Editing a minibinder against a PIN domain nuclease

The target is a PIN domain nuclease from Acidobacteriaceae, a component of a toxin-antitoxin system.

Target sequence: MNAEPKRTVNKVVLDASVILALLKEERIDERALDLVQGGYMSAVNVAEVFSKLSDLGPSPSEAMEKISALLELLEEIVPFTNGQARTAGALRESTRHLGLSLGDRACLALAIALQADVYTVDLNWLSLGISGINIKALR

Starting binder: MFMKKIKKFFKKQAKELQKELKEAVKDGNFDPEEVQKLKIKLAVLYKAAKDVKELQEMIKKAEQ

This is the structural model for those sequences.
């Protein structure tokens, strides 16, 4: 491909729900794996994936071994920084009505830091009006 | 089916990498480092496909 549309320049941030939906074979938009390839995730959301996987059957060591190749498709698993922590804290008031977890707010904080498109399977996120990012659902 | 979509994704990626590898060696005038990088990418992709399938099967079995 010799030409790329401008819209492909935006970074992609995925929350844990996208990864979990893929692993649980839940209904999800067919673009999900294309978006994982080259996408970004907060290390907090990766930890959330491992935690949820241990509840689904695989031992922690099995989960870590078998998911690592999928996670290698990501451009980066981003450390949770002090700046992101401040942003995640500040997001509590505007997201309280949806009951977003710290992990959800960490995802949004990373997206704000990267000025990224955020992908989730949770349709409720579409009601959030957060300046500087676009929130998109994969359902 | 959702399982078909994941399998289809990995198959598509593998075909594109195989095509790149074929083009990289096509005329016999190739960069060995580039060829090695493509081979490694293909191996990682196959491992990812296998591991994701096995993880999905483990999750499905545990839900029974």
């Amino acid at each position: 491909m010799n030409a790329e549309p401008k819209r492909t320049v935006n970074k992609v941030v995925l929350d844990a729900s996208v990864i979990l939906a893929l692993l649980k074979e839940e209904r999800i938009d067919e673009r999900a794996l294309d978006l994982v390839q080259g996408g970004y995730m907060s290390a907090v959301n990766v930890a959330e994936v491992f935690s949820k996987l241990s509840d689904l059957g695989p031992s922690p060591s099995e989960a870590m071994e078998k998911i690592s190749a999928l996670l290698e498709l990501l451009e980066e698993i981003v450390p949770f920084t002090n700046g992101q922590a401040r942003t995640a804290g500040a997001l509590r008031e505007s997201t309280r009505h949806l009951g977003l977890s710290l992990g959800d707010r960490a995802c949004l904080a990373l997206a704000i830091a990267l000025q990224a498109d955020v992908y989730t399977v949770d349709l409720n996120w579409l009601s959030l009006g957060i300046s500087g990012i676009n929130i998109k659902a994969l359902r | 089916m959702f399982m078909k979509k994941i399998k289809k994704f990995f198959k598509k990626q593998a075909k594109e990498l195989q095509k790149e590898l074929k083009e990289a060696v096509k005329d016999g005038n190739f960069d060995p480092e580039e060829v090695q990088k493509l081979k490694i990418k293909l191996a990682v992709l196959y491992k990812a496909a296998k591991d994701v399938k096995e993880l999905q099967e483990m999750i499905k079995k545990a839900e029974q």

Every structure and outcome here comes from computer prediction rather than laboratory measurement.

Problem 1. The incumbent, or best design so far, is initially the starting binder. Its loop residue Phe2 touches target Leu22 and Glu25, while Ala48 and Val52, in its second helix, meet target Ala69 and Leu70 respectively. What do p.Phe2Asn, p.Ala48Trp and p.Val52Asn do together?

Solution. The variant scores below the incumbent and has no reliable placement on the target. Tryptophan may crowd a tight spot, and asparagine may suit nonpolar partners poorly, but the edits cannot be separated.

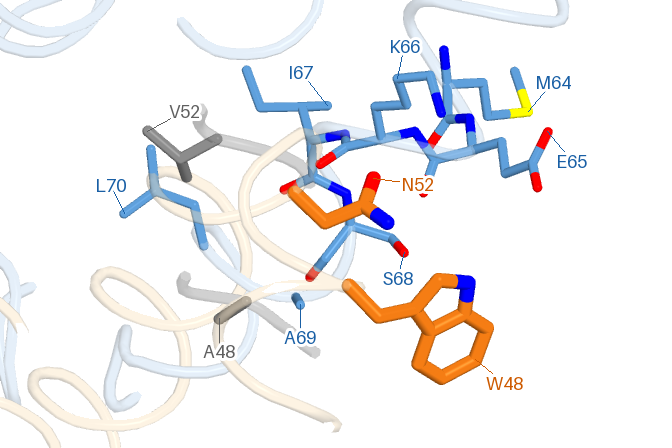
Binder edits p.Ala48Trp and p.Val52Asn, overlaid on the earlier pose near target Ala69 and Leu70, with old side chains gray, new ones orange and target residues blue. Dashes in these pictures mark polar contacts in a single prediction; the description keeps to bonds found in a majority of the models.

Problem 2. Alongside Phe2, binder Gln13 in the first helix grazes target Asp34 and Gln37, and Leu55 in the second nestles among target Leu23, Leu53, Pro58 and Ile67. How do p.Phe2Ser, p.Gln13Phe and p.Leu55Ser fare?

Solution. They give a poorer predicted binder whose position is uncertain. A small, polar serine would probably leave the hydrophobic pocket around residue 55 unfilled.

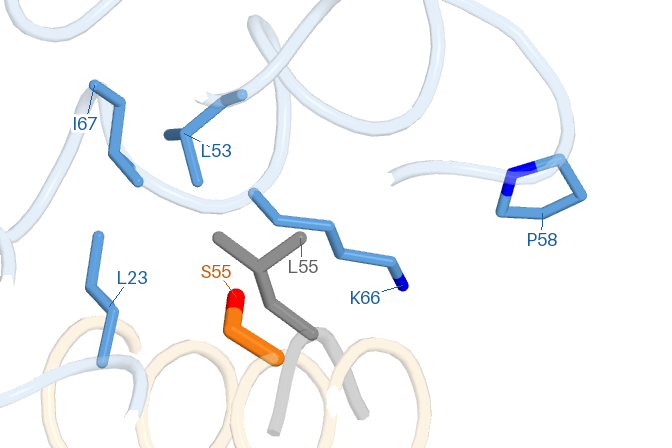
Binder p.Leu55Ser with target Leu23, Leu53, Pro58 and Ile67.

Problem 3. This trial combines p.Phe9Trp, p.Leu55Val, p.Gln56Glu and p.Ala62Ile. Binder Phe9 lies against target Leu33 and Asp34, Leu55 fills its pocket, Gln56 hydrogen-bonds to the backbone of target Leu22, and Ala62 brushes target Leu56 and Gly57. What follows?

Solution. The edits are predicted to destabilize the complex, and no dependable pose emerges. Valine's shorter reach could contribute, as could a new negative charge beside target Glu25.

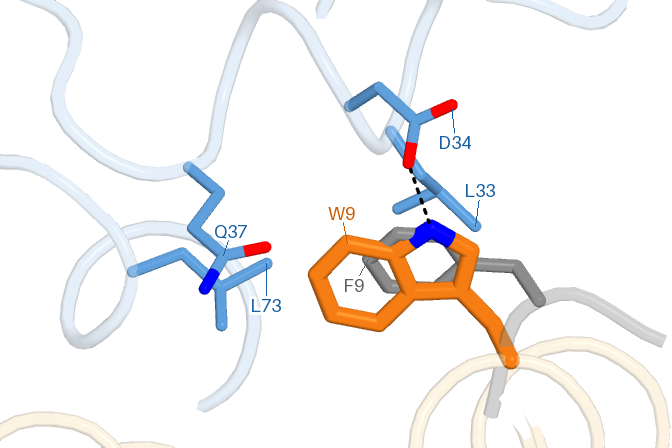
Binder p.Phe9Trp with target Leu33 and Asp34.

Problem 4. Binder Ile6 touches target Leu33, Asp51 touches target Lys66, and Ile59 rests on target Leu23, Leu56 and Pro58, with Ala62 nearby. What comes of p.Ile6Tyr, p.Asp51Val, p.Ile59Met and p.Ala62Val?

Solution. This combination scores below the incumbent. Its contacts are too uncertain to read, though removing an acid beside a lysine is one plausible cost.

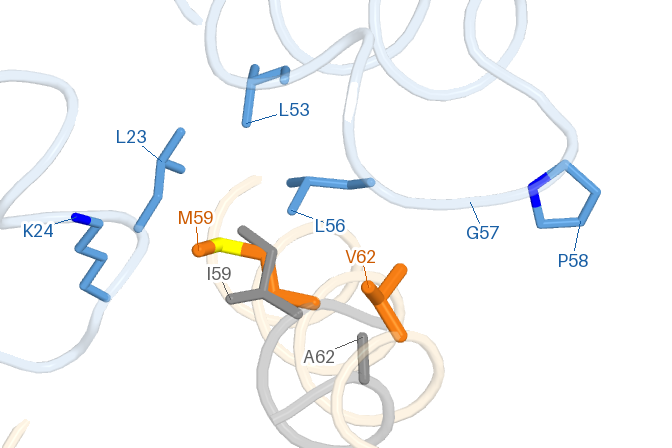
Binder p.Ile59Met and p.Ala62Val with target Leu23, Leu56 and Pro58.

Problem 5. Binder Ala48 faces target Ala69, and Leu55 occupies the pocket by target Leu23. What is the effect of p.Ala48Leu with p.Leu55Pro?

Solution. The result is a poorer predicted binder without a convincing pose. Proline lacks the backbone NH that a helix needs, so it may distort the second helix.

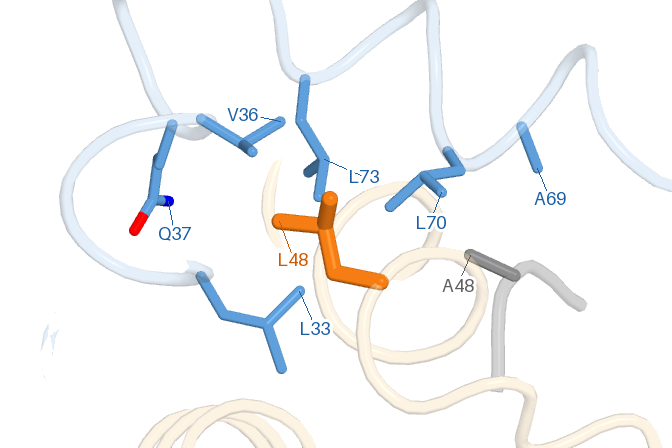
Binder p.Ala48Leu, overlaid on the earlier pose near target Ala69 and Leu70.

Problem 6. In the binder's first helix, Ile6 leans on target Leu33. How does p.Ile6Thr perform alone?

Solution. It scores above the incumbent and is carried forward. Thr6 still touches target Leu33, so the contacts do not explain the gain. A smaller, partly polar side chain may simply fit better.

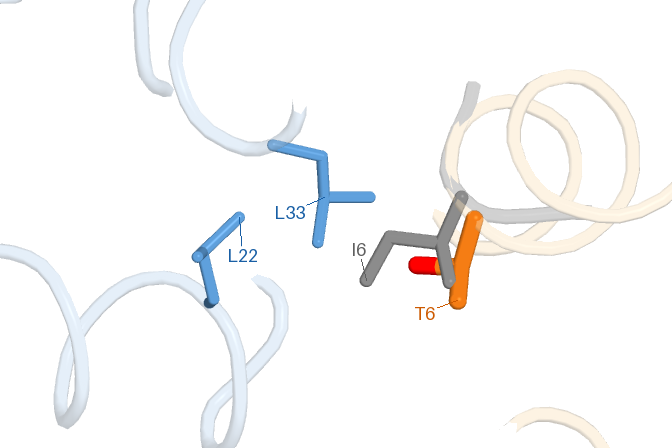
Binder p.Ile6Thr with target Leu22 and Leu33.

Problem 7. Binder Phe2 now only skims target Glu25, while Val52 sits against target Leu70. What happens with p.Phe2Ile and p.Val52Thr?

Solution. The variant scores level with the incumbent, which stays. Ile2 also skims target Glu25, and Thr52 loosens the contact with target Leu70. Binder Leu55 and Met58 trade target Pro58 for Ala63, and Ile59 also leaves Pro58. Threonine's resemblance to valine in shape may make it tolerable.

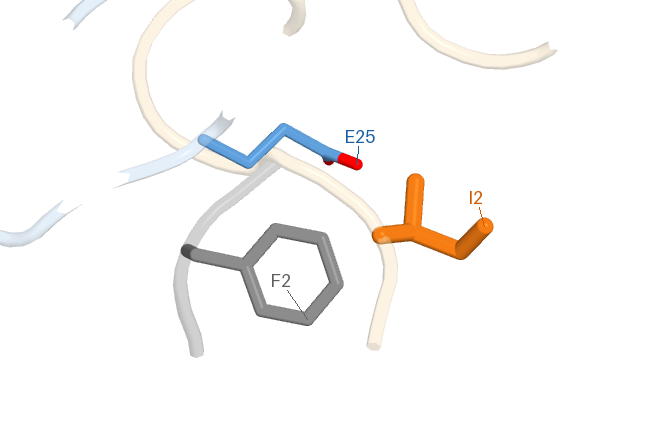
Binder p.Phe2Ile beside target Glu25, with the old binder overlaid on the new pose.

Problem 8. Binder Lys5 hydrogen-bonds to the backbone of target Ile28, and Lys41, in the second helix, has no consistent partner. Where do p.Lys5Arg and p.Lys41Met lead?

Solution. The pair is predicted to stabilize the complex, and both edits are kept. Arg5 gives up the hydrogen bond and grazes target Glu26, while Met41 grazes target Gln37. Binder Val44 and Leu45 now reach target Leu73, and this added nonpolar packing may account for the gain.

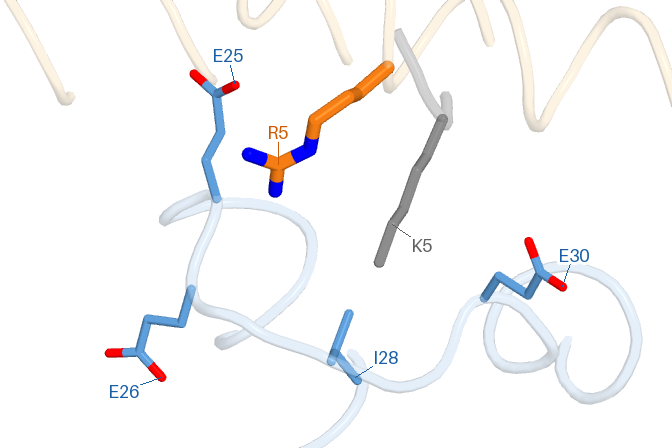
Binder p.Lys5Arg with target Glu26 and Ile28.

Problem 9. Near the binder's C-terminus, Met58 contacts target Pro58 and Glu62, and Ala62 lightly meets target Leu56 and Gly57. What do p.Met58Tyr and p.Ala62Tyr bring?

Solution. The variant scores below the incumbent. Tyr58 hydrogen-bonds to the backbone of target Leu56 and Ser59, and Tyr62 covers target Gly57 and Pro58. However, the binder shifts, losing its packing on target Leu73 and the hydrogen bond from its Gln13 to target Asp34. The rings seem to win local contacts at the expense of distant ones.

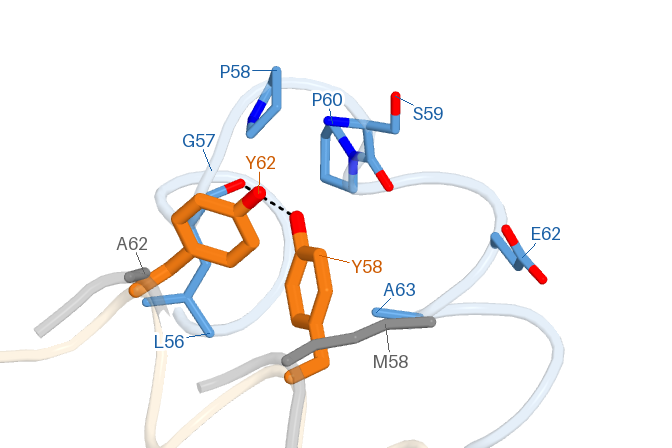
Binder p.Met58Tyr and p.Ala62Tyr with target Leu56, Gly57, Pro58 and Ser59.

Problem 10. Binder Lys47 lies against target Ala69, and Leu55 against target Leu23, Pro58, Lys66 and Ile67. How do p.Lys47Asn and p.Leu55Val compare with the incumbent?

Solution. They make a much poorer predicted binder, with no trustworthy pose. Both replacements are shorter and less favorable in helices, so either could be responsible.

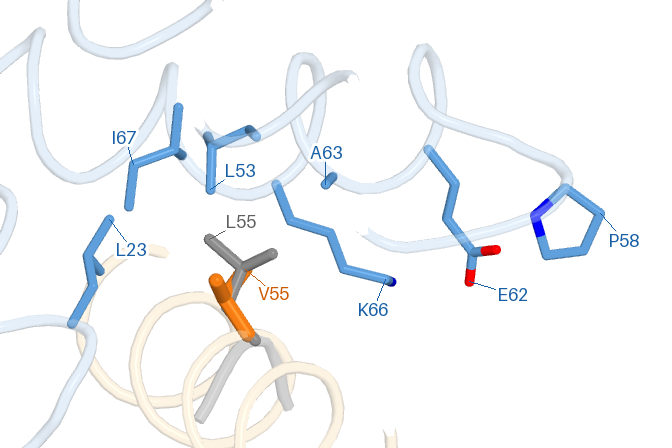
Binder p.Leu55Val with target Leu23, Pro58, Lys66 and Ile67.

Problem 11. Binder Gln13 hydrogen-bonds to target Asp34, Asp51 meets target Lys66, Leu55 sits in its pocket, and Met58 touches target Pro58 and Glu62. What results from p.Gln13Thr, p.Asp51Asn, p.Leu55Met and p.Met58Leu?

Solution. The set is predicted to destabilize the complex. Thr13 keeps the hydrogen bond and Asn51 stays on target Lys66, but Met55 exchanges target Ile67 for Ala63, and Leu58 exchanges target Pro58 for Lys66. Binder Phe9 and Ile59 lose target Leu33 and Leu23 respectively. Despite new contacts elsewhere, altered packing or the lost charge may tip the balance.

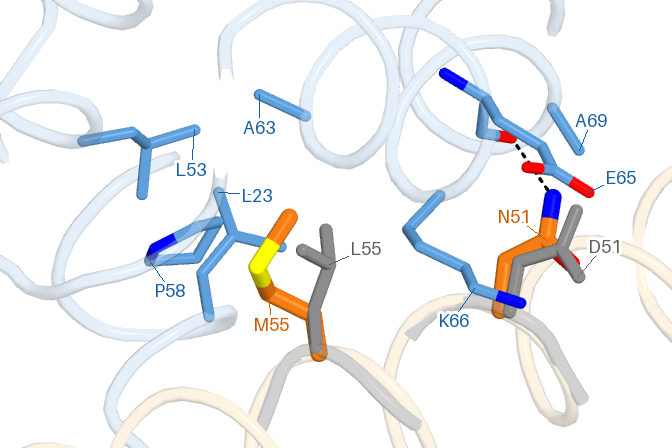
Binder p.Leu55Met and p.Asp51Asn with target Leu23, Pro58, Ala63 and Lys66.

Problem 12. Binder Phe2 touches target Glu25 and Phe10 touches target Leu33. Binder Asp51 lies against target Lys66, which forms a salt bridge with binder Glu54. What do p.Phe2Leu, p.Phe10Leu, p.Asp51Glu and p.Glu54Asp do?

Solution. The variant scores far below the incumbent and cannot be placed with confidence. Charge is preserved, so the reach of the acids or the loss of aromatic packing may matter.

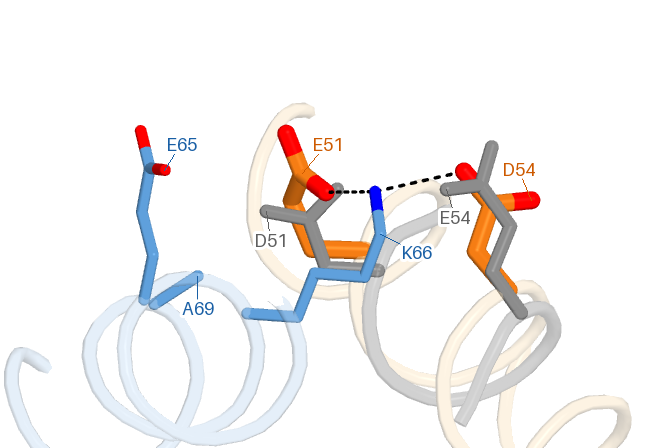
Binder p.Asp51Glu and p.Glu54Asp with target Lys66.

Problem 13. Binder Gln56 hydrogen-bonds to the backbone of target Leu22 and rests against target Leu23 and Glu25. What does p.Gln56Ile do alone?

Solution. It is predicted to destabilize the complex strongly. Ile56 keeps both packing partners, but its side chain cannot hydrogen-bond. The binder moves, losing target Leu73 and the bond from its Gln13 to target Asp34. In this design, the glutamine probably helps hold the pose.

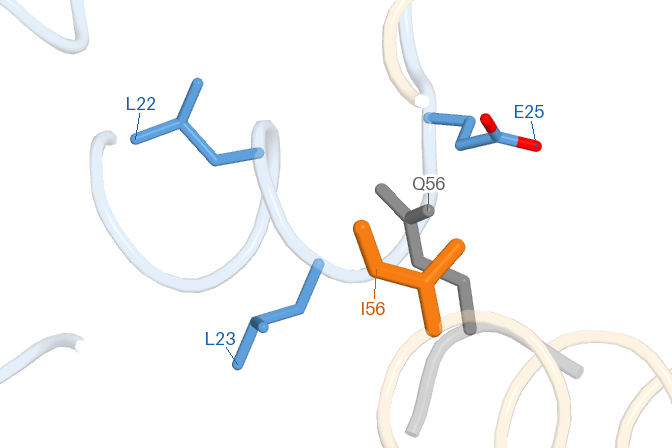
Binder p.Gln56Ile with target Leu22, Leu23 and Glu25.

Problem 14. Binder Gln13 bonds to target Asp34, Val52 meets target Leu70, Glu54 pairs with target Lys66, and Leu55 fills the pocket. How do p.Gln13Asn, p.Val52Phe, p.Glu54Ala and p.Leu55Phe turn out?

Solution. A far poorer predicted binder results, its placement unresolved. Alanine cannot form the salt bridge, and the neighboring phenylalanines may overfill the interface.

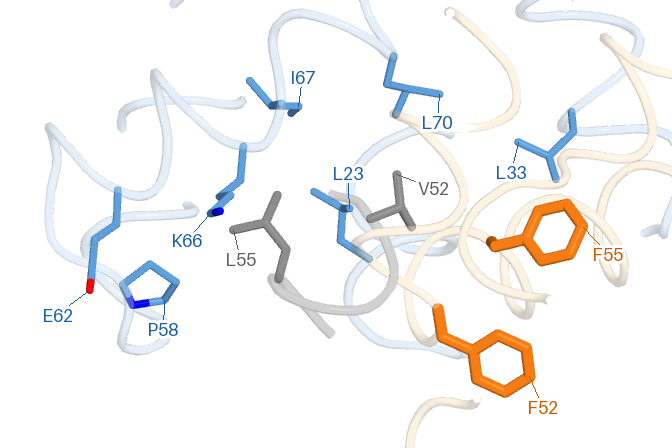
Binder p.Leu55Phe and p.Val52Phe, overlaid on the earlier pose near target Leu23, Ile67 and Leu70.

Problem 15. Binder Glu16 has no regular partner, Val44 touches target Ala69 and Leu73, Lys47 touches target Ala69, and Ile59 touches target Leu23, Leu56 and Pro58. What follows from p.Glu16Gly, p.Val44Ala, p.Lys47Arg and p.Ile59Tyr?

Solution. The variant scores far below the incumbent, with no credible pose. Glycine may loosen the first helix, alanine may fall short of target Leu73, and tyrosine may be too bulky.

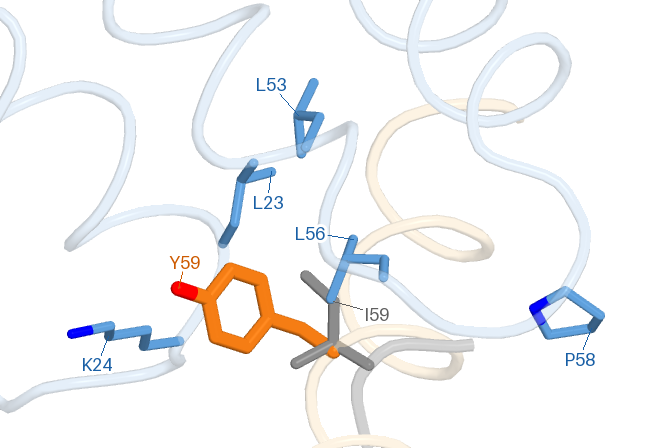
Binder p.Ile59Tyr with target Leu23, Leu56 and Pro58.

Problem 16. Binder Phe2 meets target Glu25, while Ile59 and Ala62 retain their contacts around target Leu56. What is the effect of p.Phe2Tyr, p.Ile59Met and p.Ala62Val?

Solution. Together they are predicted to destabilize the complex. Tyr2 finds no lasting partner, Val62 presses on target Leu56, and Met59 trades target Pro58 for Lys24. Binder Leu55 also leaves target Pro58, but a similar loss in trial 7 went with no overall change, so the explanation is incomplete.

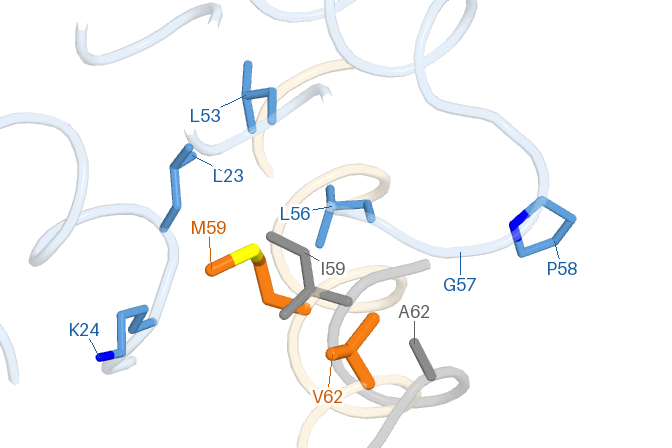
Binder p.Ile59Met and p.Ala62Val with target Lys24, Leu56 and Pro58.

Problem 17. In the binder's first helix, Glu16 lacks a steady contact and Leu17 brushes target Gln37. In the second, Val44 meets target Ala69 and Leu73. What comes of p.Glu16Lys, p.Leu17Asn and p.Val44Thr?

Solution. The variant is a much better predicted binder and becomes the incumbent. Lys16 forms a salt bridge with target Asp34, Asn17 hydrogen-bonds to target Gln37, and Thr44 adds target Glu72 to its partners. Binder Lys12 also pairs with target Glu30, although some packing near the binder's C-terminus is lost. A better match to this acidic, polar patch is the likely reason, but no edit is isolated.

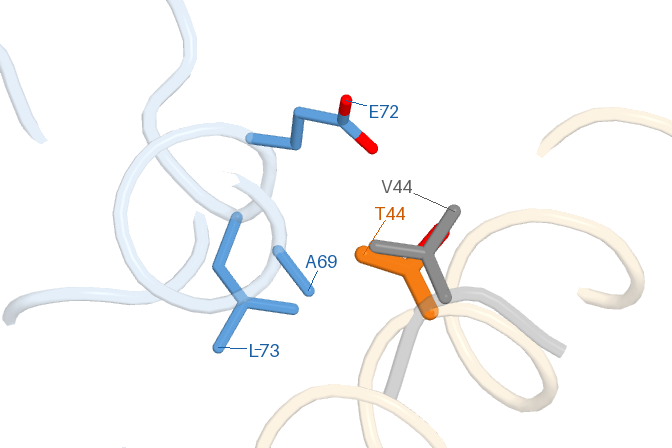
Binder p.Val44Thr with target Ala69, Glu72 and Leu73.

Problem 18. Binder Phe2 now has no consistent contact, Met3 touches target Glu25, and Phe9 spans target Leu22, Ile28, Glu30 and Leu33. Binder Gln56 hydrogen-bonds to the backbone of target Leu22 and Leu23. How do p.Phe2Ile, p.Met3Lys, p.Phe9Leu and p.Gln56Ile fare?

Solution. They score above the incumbent, and all are kept. Ile2 remains unengaged, Lys3 skims target Glu25, Leu9 retains target Glu30 and Leu33, and Ile56 lies on target Leu23 and Glu25. Binder Lys60 gains a salt bridge with target Glu25. The edit p.Gln56Ile scored far below the incumbent in trial 13, so its effect appears to depend on context. The polar contacts gained since then may now hold the pose.

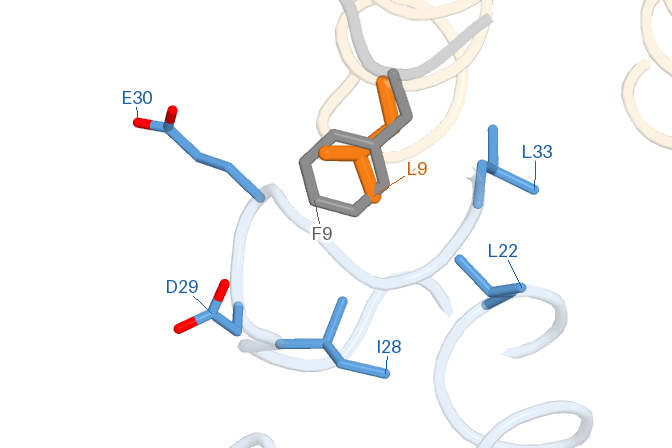
Binder p.Phe9Leu with target Leu22, Ile28, Glu30 and Leu33.

This last variant is the best overall. It scores far above the starting binder and has a confidently predicted interface.

Final binder: MIKKRTKKLFKKQAKKNQKELKEAVKDGNFDPEEVQKLKIMLATLYKAAKDVKELIEMIKKAEQ

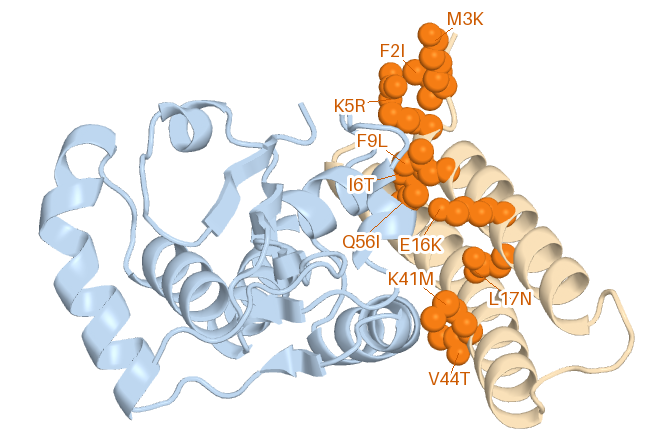
The whole final complex, with the target pale blue, the binder pale orange and side chains that differ from the start as orange spheres.

The predictions favor a nonpolar core of moderately sized side chains. Binder Leu55 sits among target Leu23, Pro58, Ala63, Lys66 and Ile67, supported by Val52, Ile56 and Ile59. Binder Ala48 fits against target Ala69 and Leu70, Thr44 and Leu45 cover target Leu73, and Leu9 and Phe10 cover target Leu33.

Around that core, they favor complementary charges and hydrogen bonds. Binder lysines at 12, 16 and 60 pair with target Glu30, Asp34 and Glu25 respectively, while binder Asp51 and Glu54 face target Lys66. Binder Gln13 and Asn17 offer amides to the patch at target Asp34 and Gln37, and the small, polar Thr6 ends up hydrogen-bonded to the backbone of target Leu22.

The predictions argue against replacing binder Leu55 or Ile59, enlarging Ala48 or Ala62, and altering the acids at 51 and 54, though all these edits came in combinations. They also discourage removing the hydrogen bond at binder position 56 unless other contacts secure the pose.